The target is a helix-turn-helix protein from Listeria.

Target sequence, possibly a single domain: MAQRQGFTIITNRVIDDEQLKGADKLVFMAICRYAHNKTRKCHPSRETLMKKAGVSKKPFQTSLTTLEARGYICIERRTSNGLKLSNEYTVMG

Starting nanobody, numbered sequentially along the chain: QVQLVESGGGLVQAGGSLRLSCAASGSISRIYRMGWYRQAPGKQRELVAVITSGGFTYYADSVEGRSTISSDNAKNTVYLQLSSLKPEDTAVYYCNAAIGLRGGGGRAYNYWGQGTQVTVSS

A model of the two together, with the target as the first chain:
């Protein structure tokens, strides 16, 4: 039997930032949960992130703006043949 | 491997204007965002303004309506135009950028400039 537990490492910087609200930290945690170990990139849907973070649409959007502005994540909009795809998120290293 | 060089700081009278520039150089694969922070003596460093590669901008409340951030992507350069300057804008202004290095596997890191002094006299 091989038992593996998953974990997500959250740096002290986000934890210690007293200007972040609880929802901001939860959204950051949700993004980190999906980030690739080497590239720190992911493209989960908005609905997936909202569900994982336990936040509704309005707080979720506010938290993304805050996290991007404060340099915790980078967000790139993606399209393919003119069709909008889920955003790509990069967790800052 | 990356350098951020600020310019345009100096002494200006209240009510005046100043334009700060920051150029990124080095082994750059991608710039995701560039922006400005500032730190006055005895105060915490605070965010001033950010522009992302997609053109989204953010301004701190303290400078909204008095500042404009813009970029020249061909030159890897960001500009911050400050107007209606007040003595409380006196601070060291730091360029900050989220940059992925060539050969860095898609990772992005925050880089900081050395800072440029802005002094607003009354």
């Amino acid at each position: 039997m091989a038992q593996r537990q998953g974990f997500t490492i959250i740096t002290n910087r986000v934890i210690d930032d007293e200007q972040l609200k609880g929802a901001d930290k939860l959204v950051f945690m949700a993004i980190c949960r999906y980030a690739h170990n080497k590239t720190r990139k992911c493209h989960p849907s908005r609905e997936t992130l909202m569900k994982k973070a336990g936040v509704s649409k309005k707080p979720f959007q506010t938290s993304l703006t805050t996290l991007e502005a404060r340099g915790y994540i980078c967000i790139e909009r993606r399209t393919s043949n003119g069709l909008k795809l889920s955003n790509e998120y990069t967790v800052m290293g | 491997q990356v350098q951020l060089v600020e310019s345009g700081g100096g002494l200006v009278q209240a009510g005046g204007s100043l334009r700060l520039s920051c150029a990124a150089s080095g082994s750059i694969s991608r710039i995701y965002r560039m922006g400005w922070y500032r730190q006055a003596p005895g105060k915490q460093r605070e965010l001033v303004a950010v522009i992302t590669s997609g053109g989204f901008t953010y301004y701190a409340d303290s400078v909204e309506g008095r500042s404009t951030i813009s970029s020249d992507n061909a030159k890897n350069t960001v500009y911050l135009q400050l107007s209606s300057l007040k003595p409380e804008d006196t601070a060291v202004y730091y360029c900050n950028a989220a940059i992925g290095l060539r050969g860095g596997g898609g990772r992005a890191y925050n880089y900081w400039g050395q800072g440029t002094q802005v002094t607003v006299s009354s």

All structures and changes in binding described here are computed predictions, not measurements.

What happens when the first trial mutates the nanobody's Arg30 to Asn, Tyr32 to Leu and Tyr58 to Trp? Binding is predicted to weaken sharply. In CDR1 of the starting design, Arg30 forms a salt bridge with target Glu76, while Tyr32 hydrogen-bonds to target Lys41 and rests against Cys74 and Glu76. In CDR2, Tyr58 lies against target Ala69. The variant has no reliable pose, so its contacts are unknown, and the starting design remains the running best.

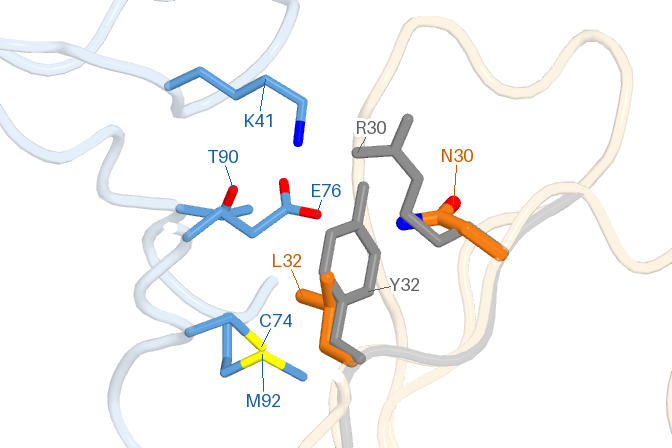
Tyr32 to Leu and Arg30 to Asn with target Lys41, Cys74 and Glu76, showing old side chains in gray, new ones in orange and target residues in blue. In every panel, a dashed line is a polar contact in that particular model; the text follows the consensus of the predictions, so the two can differ.

How do Thr52 to Asp, Arg107 to Lys and Ala108 to Thr fare? They are predicted to be very damaging. Thr52 in CDR2 touches target Glu68, which an aspartate might repel. In CDR3, Arg107 lies along target Thr39 and Arg40, while Ala108 meets target Met92 and shares a backbone hydrogen bond with Gly93. No dependable complex emerges to show what replaces these contacts.

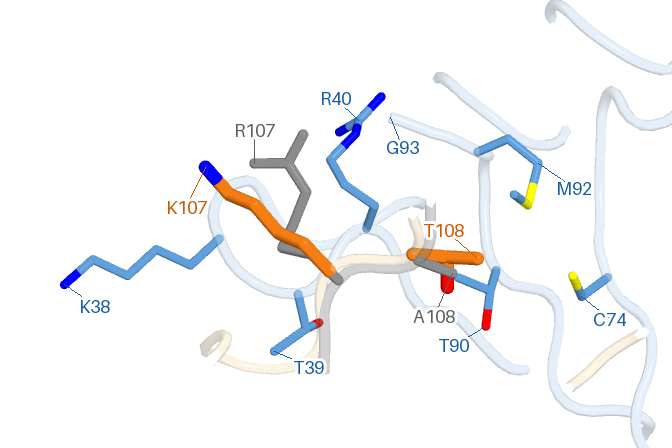
Arg107 to Lys and Ala108 to Thr with target Thr39, Arg40 and Met92.

What follows from Arg30 to Asn, Tyr58 to Asn and Gly105 to Pro? A large loss of binding is predicted. Neutral asparagine cannot keep the salt bridge to target Glu76, and it offers target Ala69 less surface than a ring. Proline restricts CDR3 where Gly105 only grazes target Lys38 and Thr39. With the pose uncertain, any of these could contribute.

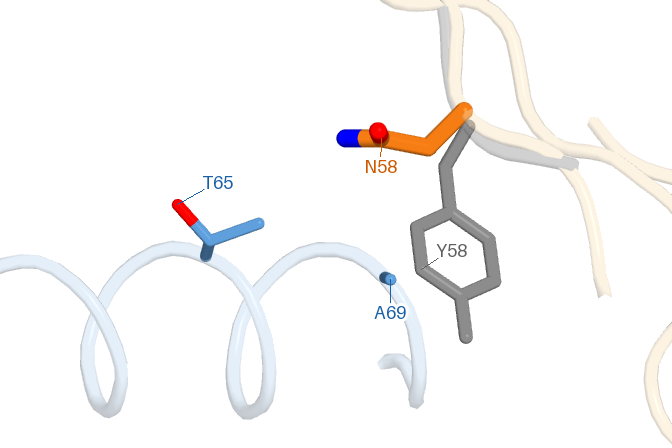
Tyr58 to Asn with target Thr65 and Ala69.

What does Asn110 to Tyr do alone? It is predicted to weaken binding greatly. Asn110, in CDR3, hydrogen-bonds to the backbone of target Gly71. The variant cannot be placed with confidence, but a ring may be too bulky so close to the target's main chain.

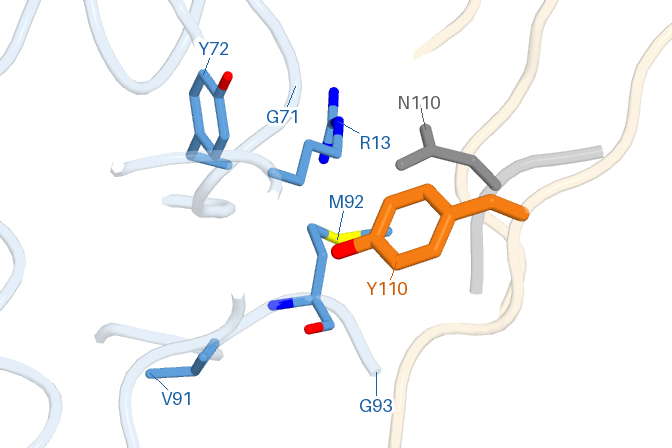
Asn110 to Tyr with target Gly71, Tyr72 and Met92.

And Arg30 to Lys, Arg107 to Thr and Tyr109 to Met? This trial is predicted to be highly damaging. Lysine keeps the charge facing target Glu76 but has less reach. Threonine shortens the side chain along target Thr39 and Arg40, and methionine replaces a CDR3 ring lying against target Gly93. No clear pose separates these effects.

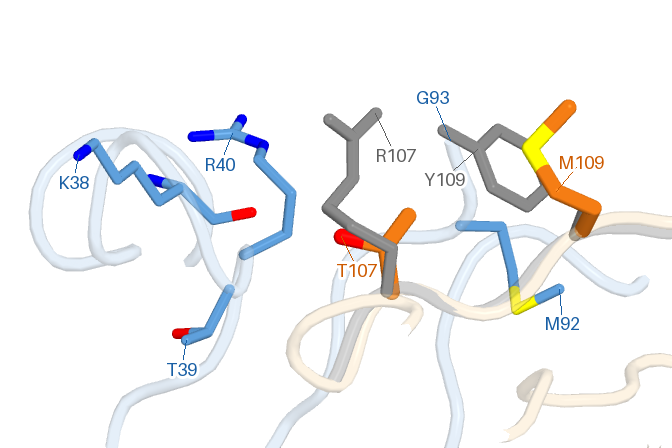
Arg107 to Thr and Tyr109 to Met with target Thr39, Arg40 and Gly93.

What comes of Arg33 to Tyr, Arg107 to Thr and Ala108 to Met? Predicted binding weakens severely. Arg33, in CDR1, hydrogen-bonds to the backbone of target Ala69, a link a rigid ring may struggle to reproduce. Position 107 again shrinks, while position 108 grows beside target Met92. The new contacts remain unresolved.

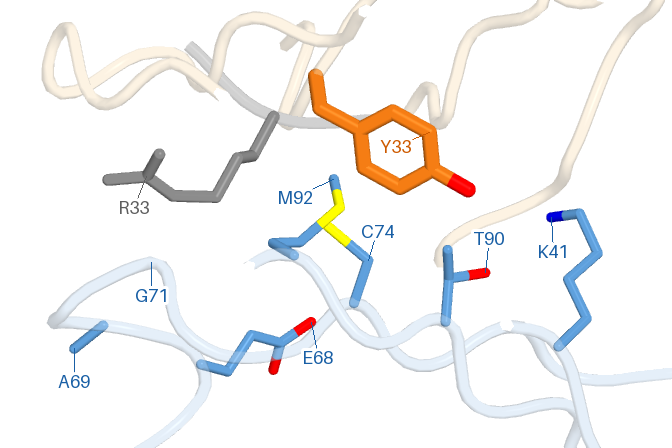
Arg33 to Tyr with target Glu68, Ala69 and Gly71.

What is the effect of Tyr32 to Phe? It is predicted to be very damaging. Phenylalanine retains a ring that could cover target Cys74 and Glu76, yet no convincing pose survives. Only the hydroxyl is gone, which suggests that the hydrogen bond to target Lys41 is an important anchor.

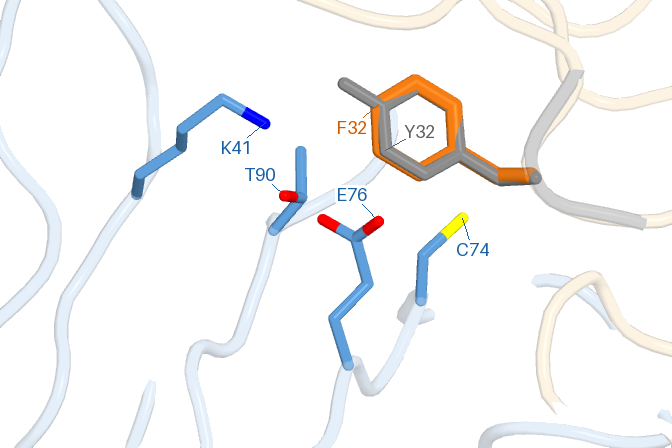
Tyr32 to Phe with target Lys41, Cys74 and Glu76.

How does the nanobody respond to Tyr32 to Arg, Ser53 to Gly and Arg107 to Ser? Its binding is predicted to weaken drastically. Arginine replaces the anchoring tyrosine with a positive charge near target Lys41, plausibly a poor match. Ser53 in CDR2 only brushes target Glu76, and serine at 107 offers little surface to target Thr39 and Arg40. The variant's placement is too uncertain to say more.

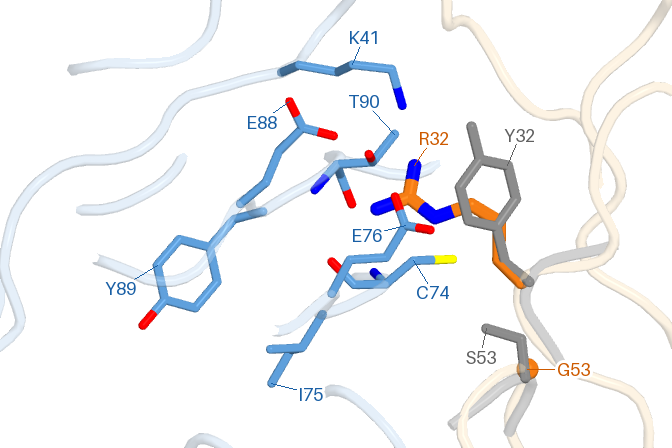
Tyr32 to Arg and Ser53 to Gly with target Lys41, Cys74 and Glu76.

What about Ser53 to His? The mutation is predicted to be tolerated, leaving binding about the same. Serine's faint touch on target Glu76 gives way to no consistent contact, and the nanobody's Arg33 loses its hydrogen bond to target Ala69. Neither contact seems essential here. The running best is unchanged.

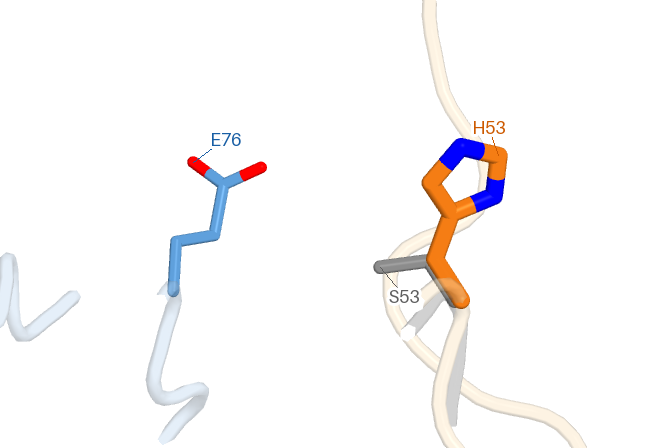
Ser53 to His with target Glu76.

Where do Arg30 to Asn, Tyr58 to Leu and Gly105 to Arg lead? They are predicted to weaken binding greatly, leaving no trustworthy pose. The charge paired with target Glu76 is again removed, and leucine replaces the ring on target Ala69. Arginine at 105 might also be repelled by target Lys38, though no single cause is isolated.

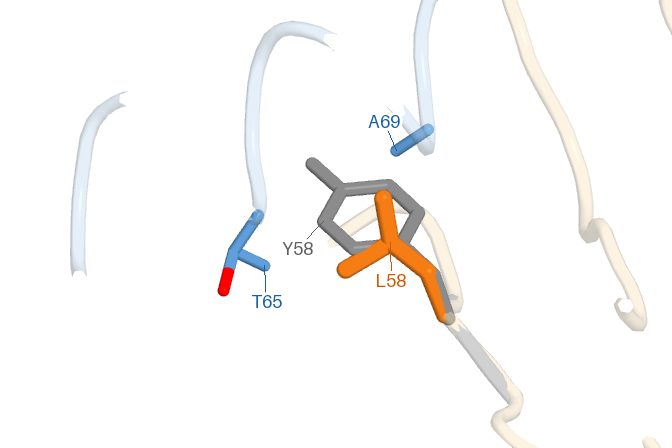
Tyr58 to Leu with target Thr65 and Ala69.

What does Ala108 to Thr do by itself? It is predicted to be severely damaging. Alanine sits against target Met92, its backbone bonded to Gly93, and a branched side chain may not fit there, although no firm pose confirms this. The mutation could alone account for the second trial's result.

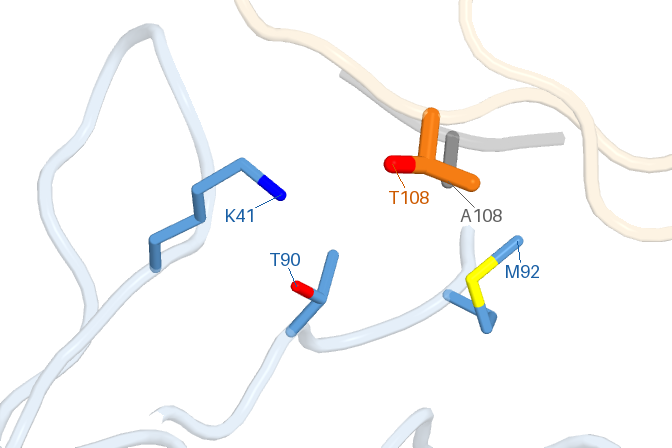
Ala108 to Thr with target Lys41, Thr90 and Met92.

How do Tyr58 to Glu, Ala98 to Leu and Arg107 to Leu turn out? Much weaker binding is predicted. Glutamate puts a charge where a ring met target Ala69, and leucine at 107 removes one beside target Thr39 and Arg40. Ala98 in CDR3 touches target Met92, so leucine might crowd it. The model settles on no pose to test these ideas.

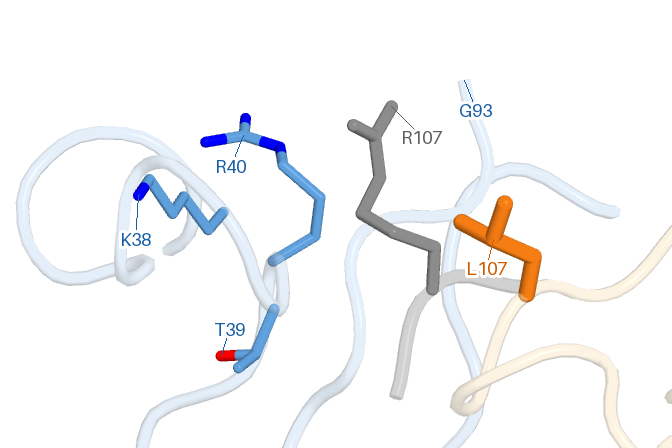
Arg107 to Leu with target Lys38, Thr39 and Arg40.

What results from Thr52 to Pro, Gly106 to Asp and Arg107 to Gln? The set is predicted to be very damaging. Proline could distort CDR2 at target Glu68. Gly106 in CDR3 makes a backbone hydrogen bond to target Lys41, and although aspartate might suit that basic neighborhood, the combination with glutamine at 107 yields no credible complex.

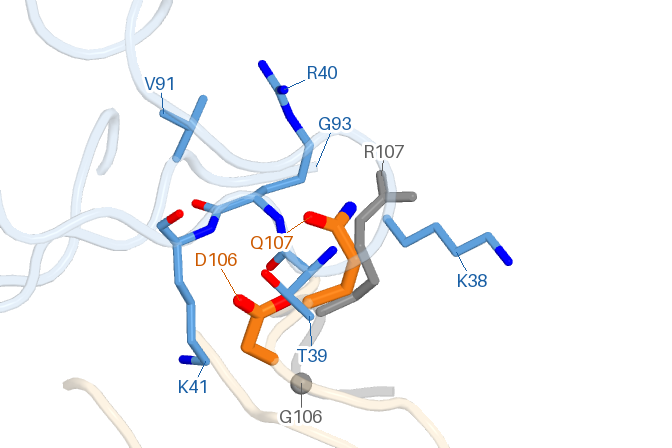
Arg107 to Gln and Gly106 to Asp with target Thr39, Arg40 and Lys41.

And Arg33 to Ile, Tyr58 to Ile and Gly106 to Pro? Binding is predicted to weaken steeply. Both isoleucines replace residues that contact target Ala69, and neither side chain can hydrogen-bond. Proline stiffens the backbone that meets target Lys41. The pose is undetermined, as is each mutation's share of the loss.

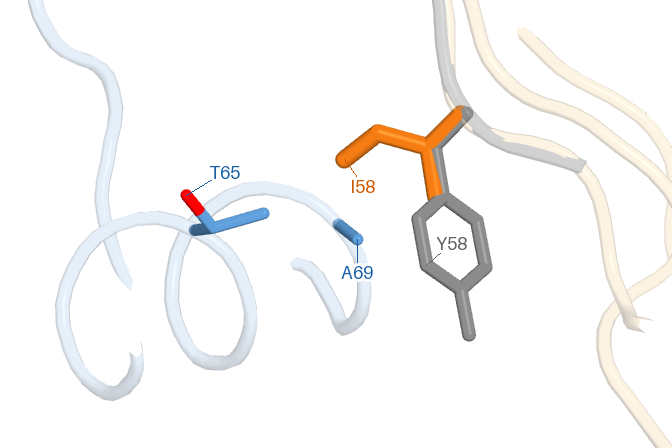
Tyr58 to Ile with target Thr65 and Ala69.

What happens with Tyr58 to Met, Arg107 to Lys and Asn110 to Tyr? They are predicted to be highly damaging, and the nanobody cannot be reliably placed. Tyrosine at 110, beside target Gly71, was enough for such a result alone, so little can be inferred about the other two mutations.

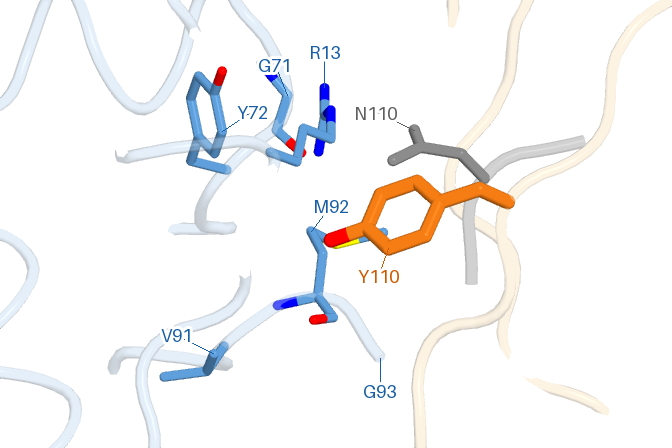
Asn110 to Tyr with target Gly71, Val91 and Met92.

How about Tyr58 to Thr, Ala108 to Tyr and Tyr109 to Glu? A major weakening of binding is predicted. The rings against target Ala69 and Gly93 are removed, and a new one goes where even threonine seemed too large. Crowding at target Met92 is plausible, but no well-defined pose shows it.

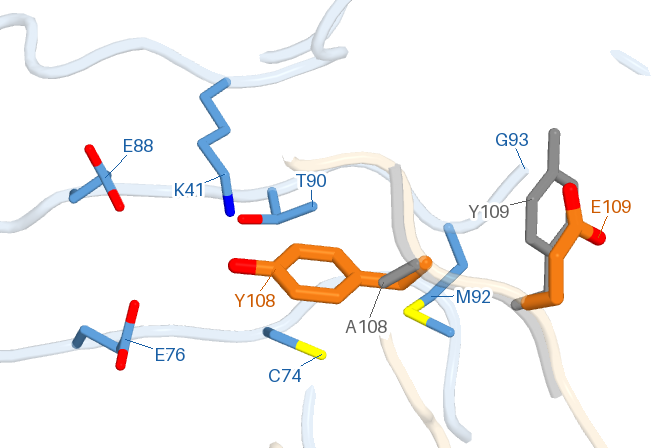
Ala108 to Tyr and Tyr109 to Glu with target Thr90, Met92 and Gly93.

What does Asn110 to Ala do? It is predicted to strengthen binding. The hydrogen bond to target Gly71 disappears, and alanine just grazes target Met92. Elsewhere in the nanobody, Arg107 gains a hydrogen bond to the backbone of target Gly93, while Ala108 loses its packing against Met92. Taken with the tyrosine result, this suggests that small size matters more at 110 than the original hydrogen bond. This variant becomes the running best.

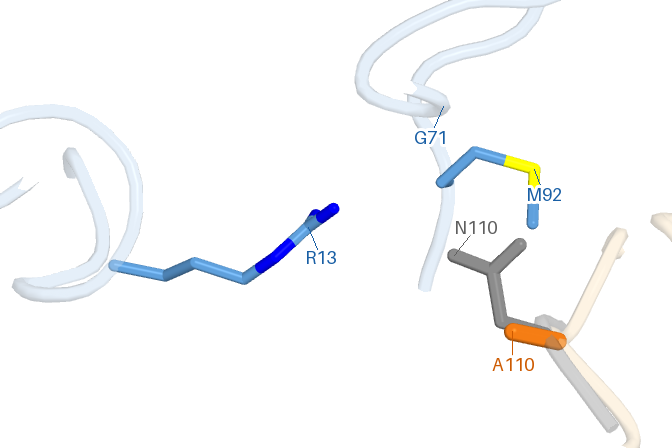
Asn110 to Ala with target Arg13, Gly71 and Met92.

What follows when Phe56 to Arg, Gly106 to Pro and Arg107 to Lys are added? Together they are predicted to be advantageous. In CDR2, Phe56 hardly reached target Thr65 and Glu68, whereas arginine lies against Glu68, forms a salt bridge with it and hydrogen-bonds to the backbone of target Ile75. Pro106 keeps the backbone bond to target Lys41 and adds packing against Thr39 and Lys41. Lys107 only skims target Lys38, Thr39 and Arg40, giving up arginine's closer contacts and its bond to Gly93.

Other nanobody contacts shift too. Ser53 now hydrogen-bonds to target Glu76, and Tyr58 meets target Thr65 and hydrogen-bonds to Glu68. Framework Leu47 leaves target Ala69, while Ala108 and Tyr109 release target Gly93. Charge pairing and proline packing may explain the gain, but neither is isolated. All three mutations join the running best, although Pro106 and Lys107 each appeared earlier in damaging combinations.

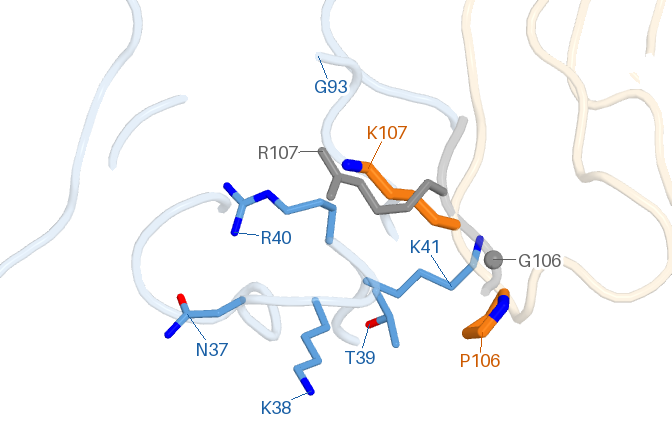
Arg107 to Lys and Gly106 to Pro with target Thr39, Arg40 and Lys41.

What is the effect of Ala108 to Pro on this design? It is predicted to weaken binding. Alanine, back against target Met92 in the running best, gives way to a proline touching both Thr90 and Met92. However, the nanobody's Pro106 loses its hydrogen bond and packing with target Lys41, and Tyr32 no longer rests on target Glu76. The extra ring probably displaces the loop, and alanine is retained.

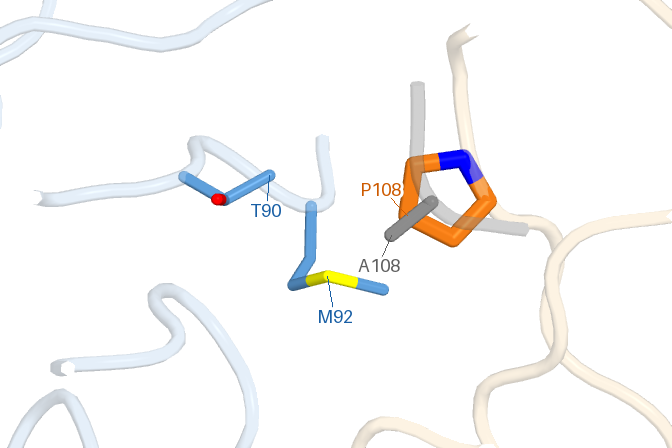
Ala108 to Pro with target Thr90 and Met92.

The best design overall carries Phe56 to Arg, Gly106 to Pro, Arg107 to Lys and Asn110 to Ala. It is predicted to bind far more strongly than the starting nanobody, with moderate confidence in the modelled interface.

Final sequence: QVQLVESGGGLVQAGGSLRLSCAASGSISRIYRMGWYRQAPGKQRELVAVITSGGRTYYADSVEGRSTISSDNAKNTVYLQLSSLKPEDTAVYYCNAAIGLRGGGPKAYAYWGQGTQVTVSS

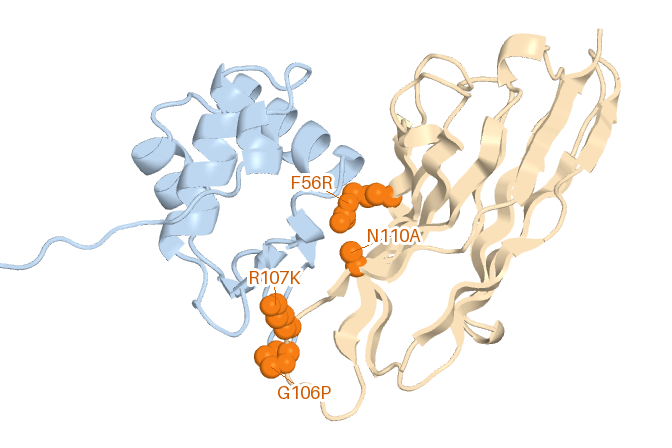
The final complex, with the target pale blue, the nanobody pale orange and side chains that differ from the start as orange spheres.

The predictions favor a nanobody that meets the target's acidic residues with positive charges and hydrogen-bond donors: Arg30 and Ser53 for Glu76, and Arg56 and Tyr58 for Glu68. Tyr58, Thr52 and Arg33 also cover the target helix around Glu68 and Ala69. These preferences rest mainly on modelled contacts, since all but Ser53, which tolerates histidine, were mutated only in groups. Target Lys41 is held by the backbone of Pro106 and by Tyr32, where the evidence for keeping the hydroxyl is direct.

Near target Met92 and Gly71, the predictions favor small side chains, with alanine at nanobody positions 98, 108 and 110. They argue against phenylalanine at 32, threonine or proline at 108, tyrosine at 110, and added packing that costs the nanobody its hold on target Lys41.